# Designing a nanobody against Csm2

The target was Csm2 from Negativicutes, a subunit of a type III CRISPR interference complex.

Target sequence: MENIVDKAELAIKSIGKPDKNNPNKLYIKLKTNQIRKILTAVNILKNKVDIYKIAKSKEKKLDEELQLDEELQMEIEFLRVNMSYQAGRDNLVREFIEKADLLNMVKDINGDIKAFEKFCKYVEALVAFHKFYGGQDK

Starting nanobody: QVQLQESGGGLVEAGGSLRLSCLGSGLTLSLYLVGWFRQAPGKEREFVASIVGSSGSTNYADSVKGRFTISRDNAKNTVYLQMSSLKPEDTAVYYCAGMRGLGGDVWGQGTQVTVSS

Co-folded model of the target and the binder:
Amino acid sequence: MENIVDKAELAIKSIGKPDKNNPNKLYIKLKTNQIRKILTAVNILKNKVDIYKIAKSKEKKLDEELQLDEELQMEIEFLRVNMSYQAGRDNLVREFIEKADLLNMVKDINGDIKAFEKFCKYVEALVAFHKFYGGQDK
Amino acid sequence: QVQLQESGGGLVEAGGSLRLSCLGSGLTLSLYLVGWFRQAPGKEREFVASIVGSSGSTNYADSVKGRFTISRDNAKNTVYLQMSSLKPEDTAVYYCAGMRGLGGDVWGQGTQVTVSS
């Protein structure tokens, strides 16, 4: 498994069961609103990082490794706290976080903007595959 | 140096059993999502089974459910694939992979499994 889109697809398949009546679908107990809570938190931070990038771009040409400032890095680390809290409240969310390896993915960002953007794409892919394979809204 | 080494492949008759092993060197498999993948000649590499190293939670491809069992021994830093009721269609090179975070995957070199009719 060599790219994050394939990893996201595998992660979603791993939390579902085959649907006997629809071979292209899965029965996935994790609800759309549960996965979207995570996406919402990530999108808030993505917007902040996008603004940060624009501000730094205006100060000088960015041809070196740009790092997140200390405040943004801490806000991103707090995704791990938020995810751990949600996992503690709901076993479906816990399984999802474990199977998608979300805590380690956040830990690996470590202030690297490209890593953060890769993580954002991964979360978007998880939501997309969840809906594609039959994630339940209810 | 981080490496995975598969072993236990070989030639077996249909209906037989084999146990594959994946030994980690330079990495602690209990920190990884560890998977078995296989690739038959002329086909794409496909997922077989996976285990979350820390929790032991497993996942299987539909084609192997009920016949294959993935397990781990964290003390030996090893993941196993017990294969039973083998079919000629299971003939492939079997790869072990360690997946963690945003980093690149760690792959073994593969072990050949050949199931004769």

The site was largely helical, mixing charged target residues (K7, E98, K99, D108) with nonpolar ones (L10, M105, A115). The starting binder met it through CDR2, CDR3 and part of its framework. Numbering is sequential along each chain, with no antibody scheme applied. All structures, and all judgments of whether binding rose or fell, were computed rather than measured.

## 1. S57->Y and G104->T

In silico, S57->Y with G104->T raised affinity, and this design became the running best. In CDR2, S57 had hydrogen-bonded to target K99, whereas tyrosine lay against target E95, E98 and K99, whose aliphatic stems can support a ring. In CDR3, T104 grazed target E2, which glycine had not steadily reached. Binder R100 and L102 each lost a hydrogen bond, and neither mutation could be credited alone.

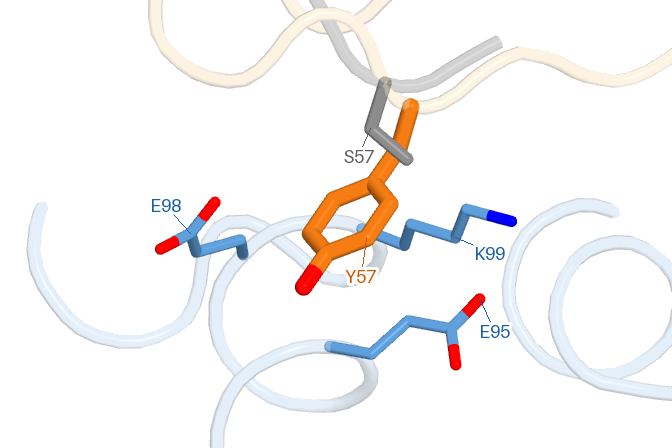
Binder S57->Y beside target E95, E98 and K99, with the old side chain gray, the new one orange and target residues blue. Dashes in these pictures mark polar contacts in a single prediction; the text counts only contacts that most of the models share.

## 2. G103->Q and T104->H

With G103->Q and T104->H, the predicted association improved, giving a new running best. Like the CDR3 residues they replaced, Q103 only brushed target K7 and D108, and H104 only brushed target E2. The contacts did not explain the gain.

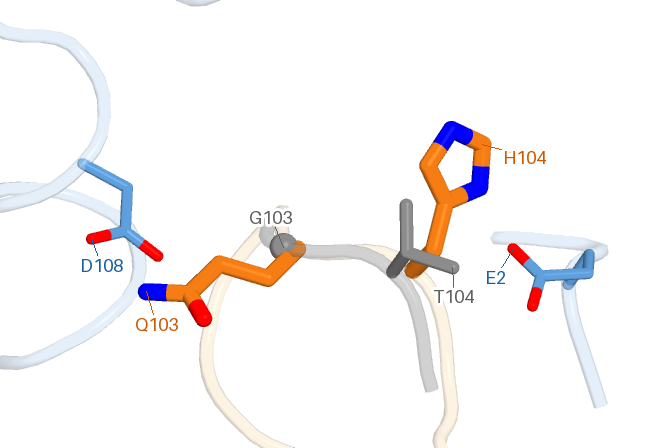
Binder G103->Q and T104->H with target E2 and D108.

## 3. R100->K and L102->F

R100->K with L102->F probably left the binder binding far less tightly, and both were discarded. In CDR3, R100 had rested on target N104. L102 had nestled among target M105, D108, A115 and K118, its backbone hydrogen-bonding to D108. The variant had no reliable placement. A rigid ring may have fitted leucine's niche poorly, or lysine may have lacked arginine's flat packing surface.

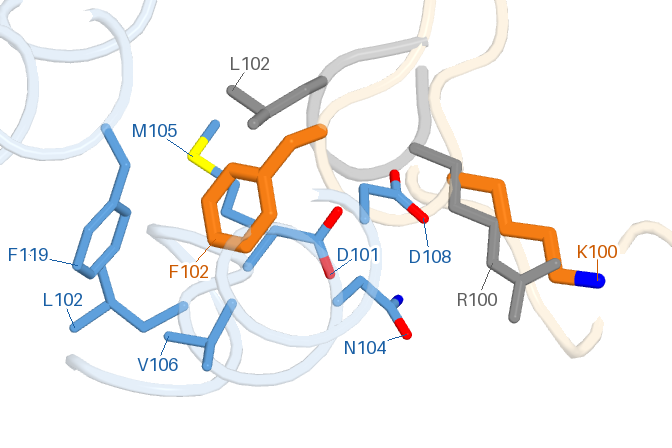
Binder R100->K and L102->F, overlaid on the earlier pose, near target N104, M105, D108 and F119.

## 4. Y57->S and M99->I

Y57->S with M99->I was predicted to lower affinity and was not kept. Serine gave up the ring's packing on target E95, E98 and K99, retaining only a light touch on K99. In CDR3, I99 grazed target D101 as methionine had, and also K7. Either the lost packing or the stiffer, branched isoleucine could have been responsible.

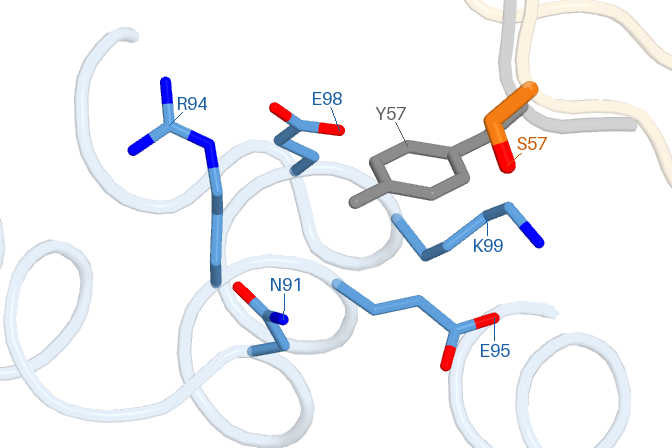
Binder Y57->S beside target E95, E98 and K99.

## 5. L31->E and V52->Y

With L31->E and V52->Y, the modelled association deteriorated, so the running best stood. Binder position 31, in CDR1, skimmed target N104 before and after. In CDR2, Y52 kept valine's contact with target K99 and added packing and a hydrogen bond to target S14. However, binder Y57 lost its packing on target E98, and binder T58 lost a backbone hydrogen bond to K99. The larger ring may have displaced its own loop.

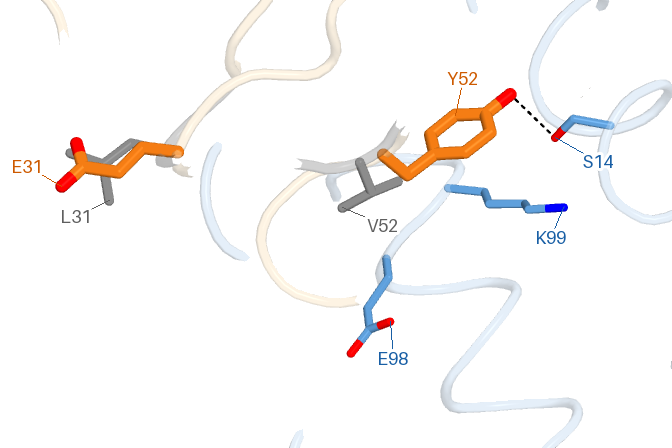
Binder L31->E and V52->Y with target S14, E98 and K99.

## 6. S55->N and Y57->H

S55->N with Y57->H probably loosened binding, and neither was retained. In CDR2, S55 had hydrogen-bonded to target E98, which asparagine merely brushed. The smaller histidine ring packed on target K99 but not on E95 or E98. Binder V52's packing and T58's backbone bond to K99 also vanished, suggesting a looser grip across the loop.

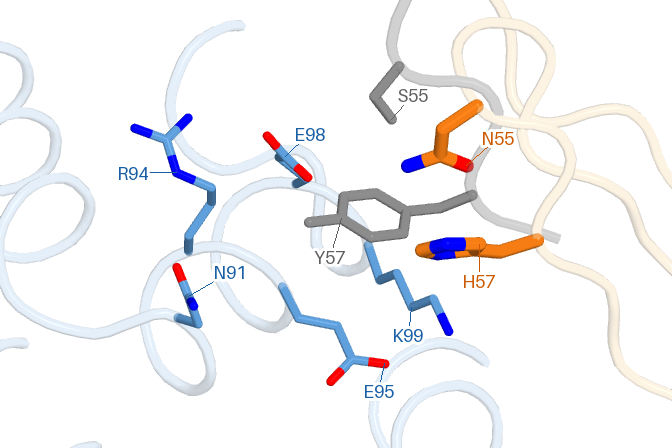
Binder S55->N and Y57->H beside target E95, E98 and K99.

## 7. M99->H and L102->W

In silico, M99->H with L102->W lowered affinity sharply, and the pair was dropped. Binder M99 had only skimmed target D101, while L102 had filled the niche by target M105 and A115. No dependable complex emerged. Tryptophan may have been too bulky there, although histidine could also have disturbed CDR3.

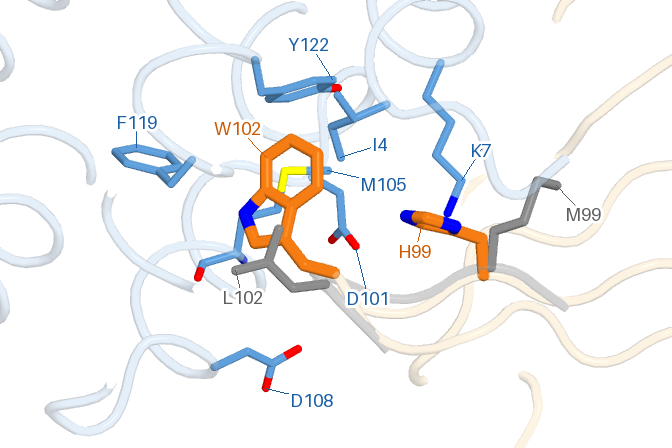
Binder M99->H and L102->W, overlaid on the earlier pose, near target D101, M105, D108 and F119.

## 8. G101->D and H104->R

With G101->D and H104->R, the predicted association deteriorated greatly, leaving the running best unchanged. Binder G101 had made a backbone hydrogen bond to target D101, and H104 had grazed target E2. The new arrangement was too uncertain to read. Aspartate plausibly set acid against acid and restricted the backbone, but arginine's part was not separated.

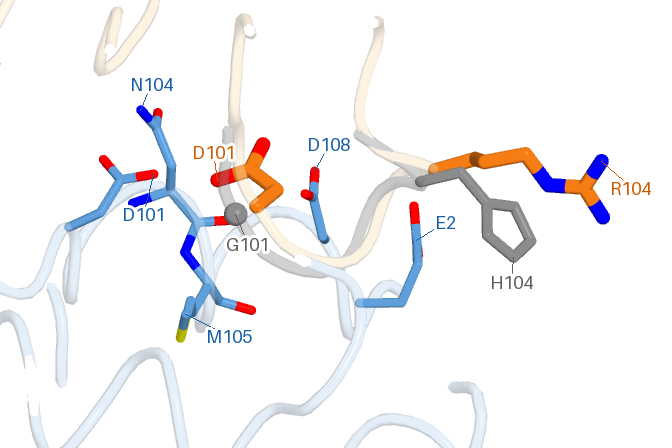
Binder G101->D and H104->R, overlaid on the earlier pose, near target E2, D101 and N104.

## 9. S55->T and R100->E

S55->T with R100->E probably weakened binding severely, and both were set aside. Binder R100 had sat near the like-charged target K107, so glutamate might have seemed a natural partner, yet no trustworthy binding mode resulted. Arginine's packing on target N104 may have mattered more than that repulsion. Threonine's extra methyl could also have upset the hydrogen bond from binder position 55 to target E98.

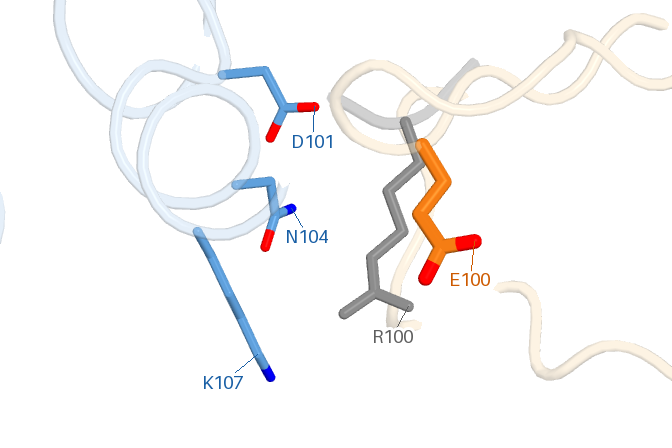
Binder R100->E, overlaid on the earlier pose, near target D101, N104 and K107.

## 10. Y57->K and L102->K

Y57->K with L102->K was computed to lower affinity greatly and was not carried forward. The lysines replaced a ring lying on target E95, E98 and K99 and a leucine tucked against target M105 and A115. The binder could no longer be placed with confidence. Despite acids near both positions, burying a charge in leucine's niche may have been costly.

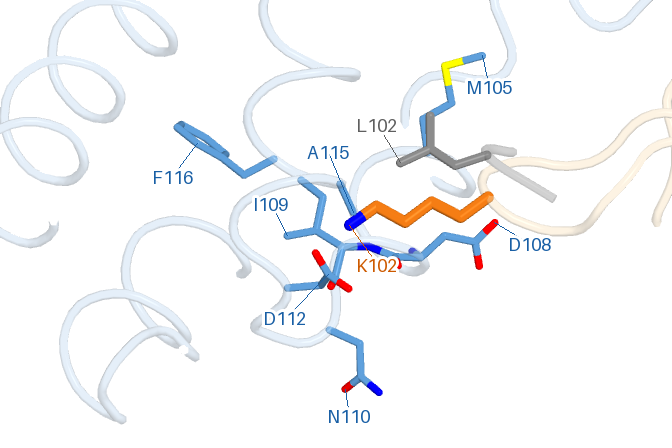
Binder L102->K, overlaid on the earlier pose, near target M105, D108 and A115.

## 11. L102->T and Q103->R

With L102->T and Q103->R, the modelled association became much weaker, and the running best remained. The docking was again unresolved. Threonine, shorter and more polar, may have underfilled the space by target M105 and A115. Arginine also put a positive charge where glutamine had brushed target K7 and D108.

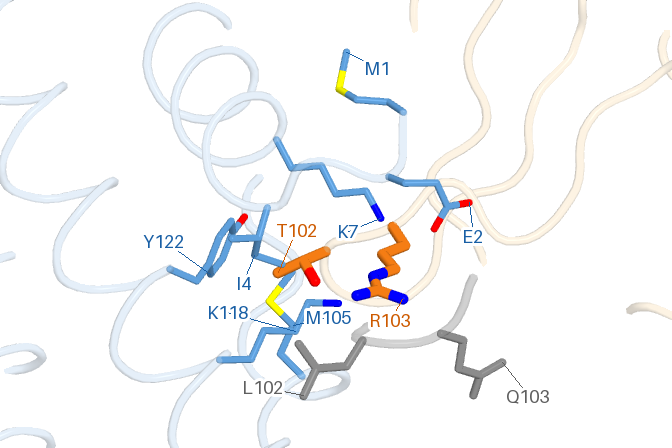
Binder L102->T and Q103->R, overlaid on the earlier pose, near target K7, M105 and K118.

## 12. R100->W and H104->R

R100->W with H104->R probably left binding far weaker, and neither was adopted. No credible placement replaced binder R100's packing on target N104 or H104's light touch on target E2. Tryptophan may have suited this polar patch poorly, but H104->R, shared with design 8, was also a suspect.

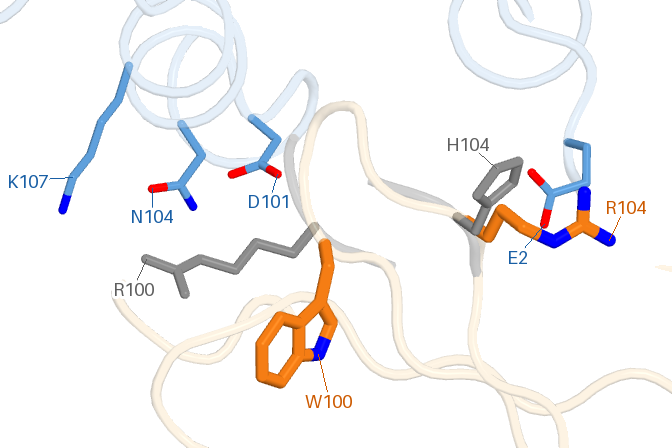
Binder R100->W and H104->R, overlaid on the earlier pose, near target E2, N104 and K107.

## 13. S55->R and D105->Y

In silico, S55->R with D105->Y cut affinity steeply, and both were discarded. In CDR3, D105 had formed a salt bridge with target K7 and a hydrogen bond to the backbone of target M1, despite lying against the acidic E2. The variant's position was indeterminate. Tyrosine could not supply that salt bridge, and arginine may have been too long to replace serine's bond to target E98.

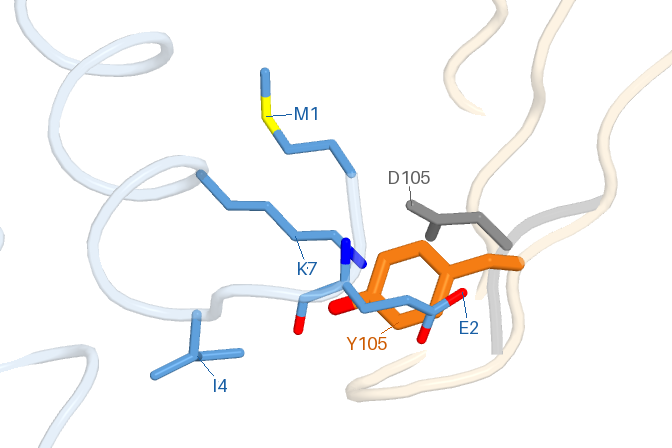
Binder D105->Y, overlaid on the earlier pose, near target M1, E2, I4 and K7.

## 14. L33->I and Y57->S

With L33->I and Y57->S, the predicted association improved, and this design became the running best. In CDR1, L33 had only grazed target K99, whereas isoleucine packed against both K99 and target D101. S57 merely brushed target E98 and K99, and binder V52 lost its packing on K99. Since Y57->S also appeared in the weaker design 4, isoleucine's closer fit was the likelier source of the gain, though it was never tested alone.

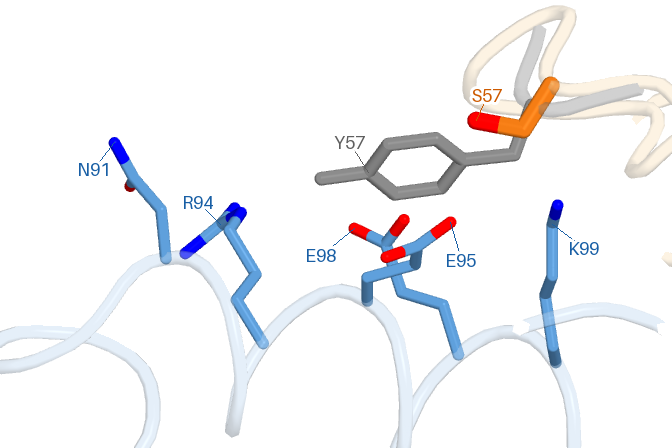
Binder Y57->S near target E95, E98 and K99.

## 15. S57->G and T58->L

S57->G with T58->L probably left the binder binding far less tightly, and it was not kept. G57 only skimmed target K99, while L58 lost threonine's backbone bond to K99 and made no steady contact. Binder I33 came off target D101, although binder V52 and M99 gained packing on target K99 and K7, respectively. Leucine has the same backbone groups as threonine, so the lost bond suggested that CDR2 had shifted.

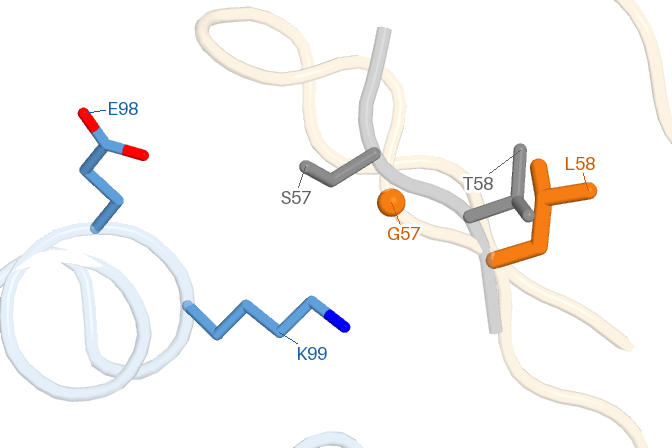
Binder S57->G and T58->L beside target E98 and K99.

## The best design and what the target wants

Design 14 was best overall, with a confidently modelled interface and far better predicted binding than the start. Its net mutations were L33->I, G103->Q and G104->H.

Final sequence: QVQLQESGGGLVEAGGSLRLSCLGSGLTLSLYIVGWFRQAPGKEREFVASIVGSSGSTNYADSVKGRFTISRDNAKNTVYLQMSSLKPEDTAVYYCAGMRGLQHDVWGQGTQVTVSS

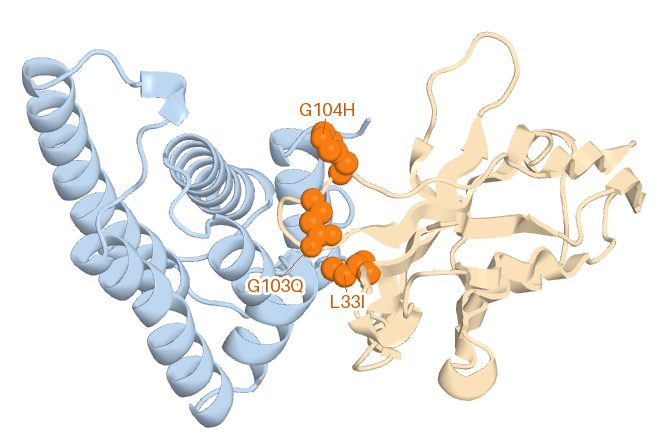
The final complex, with the target pale blue, the binder pale orange and side chains that differ from the start as orange spheres.

The predictions favored keeping the core of binder CDR3: arginine at 100 on target N104, glycine at 101 bonding to target D101, a medium-sized aliphatic leucine at 102 by target M105 and A115, and an acid at 105 facing target K7. Every design that altered one of these fared far worse, though each carried a second mutation.

Around that core, they favored the branched, nonpolar I33 against target K99 and D101, and a CDR2 that held T58's backbone bond to K99. Binder F47 and N59 rested on target L10 and S14. Binder positions 103 and 104 accepted glutamine and histidine, and 57 accepted serine or tyrosine, depending on the accompanying mutations.

The predictions argued against aromatic, charged or small polar residues at binder position 102, charge swaps at the expense of packing, and CDR2 changes that broke the backbone bond to target K99.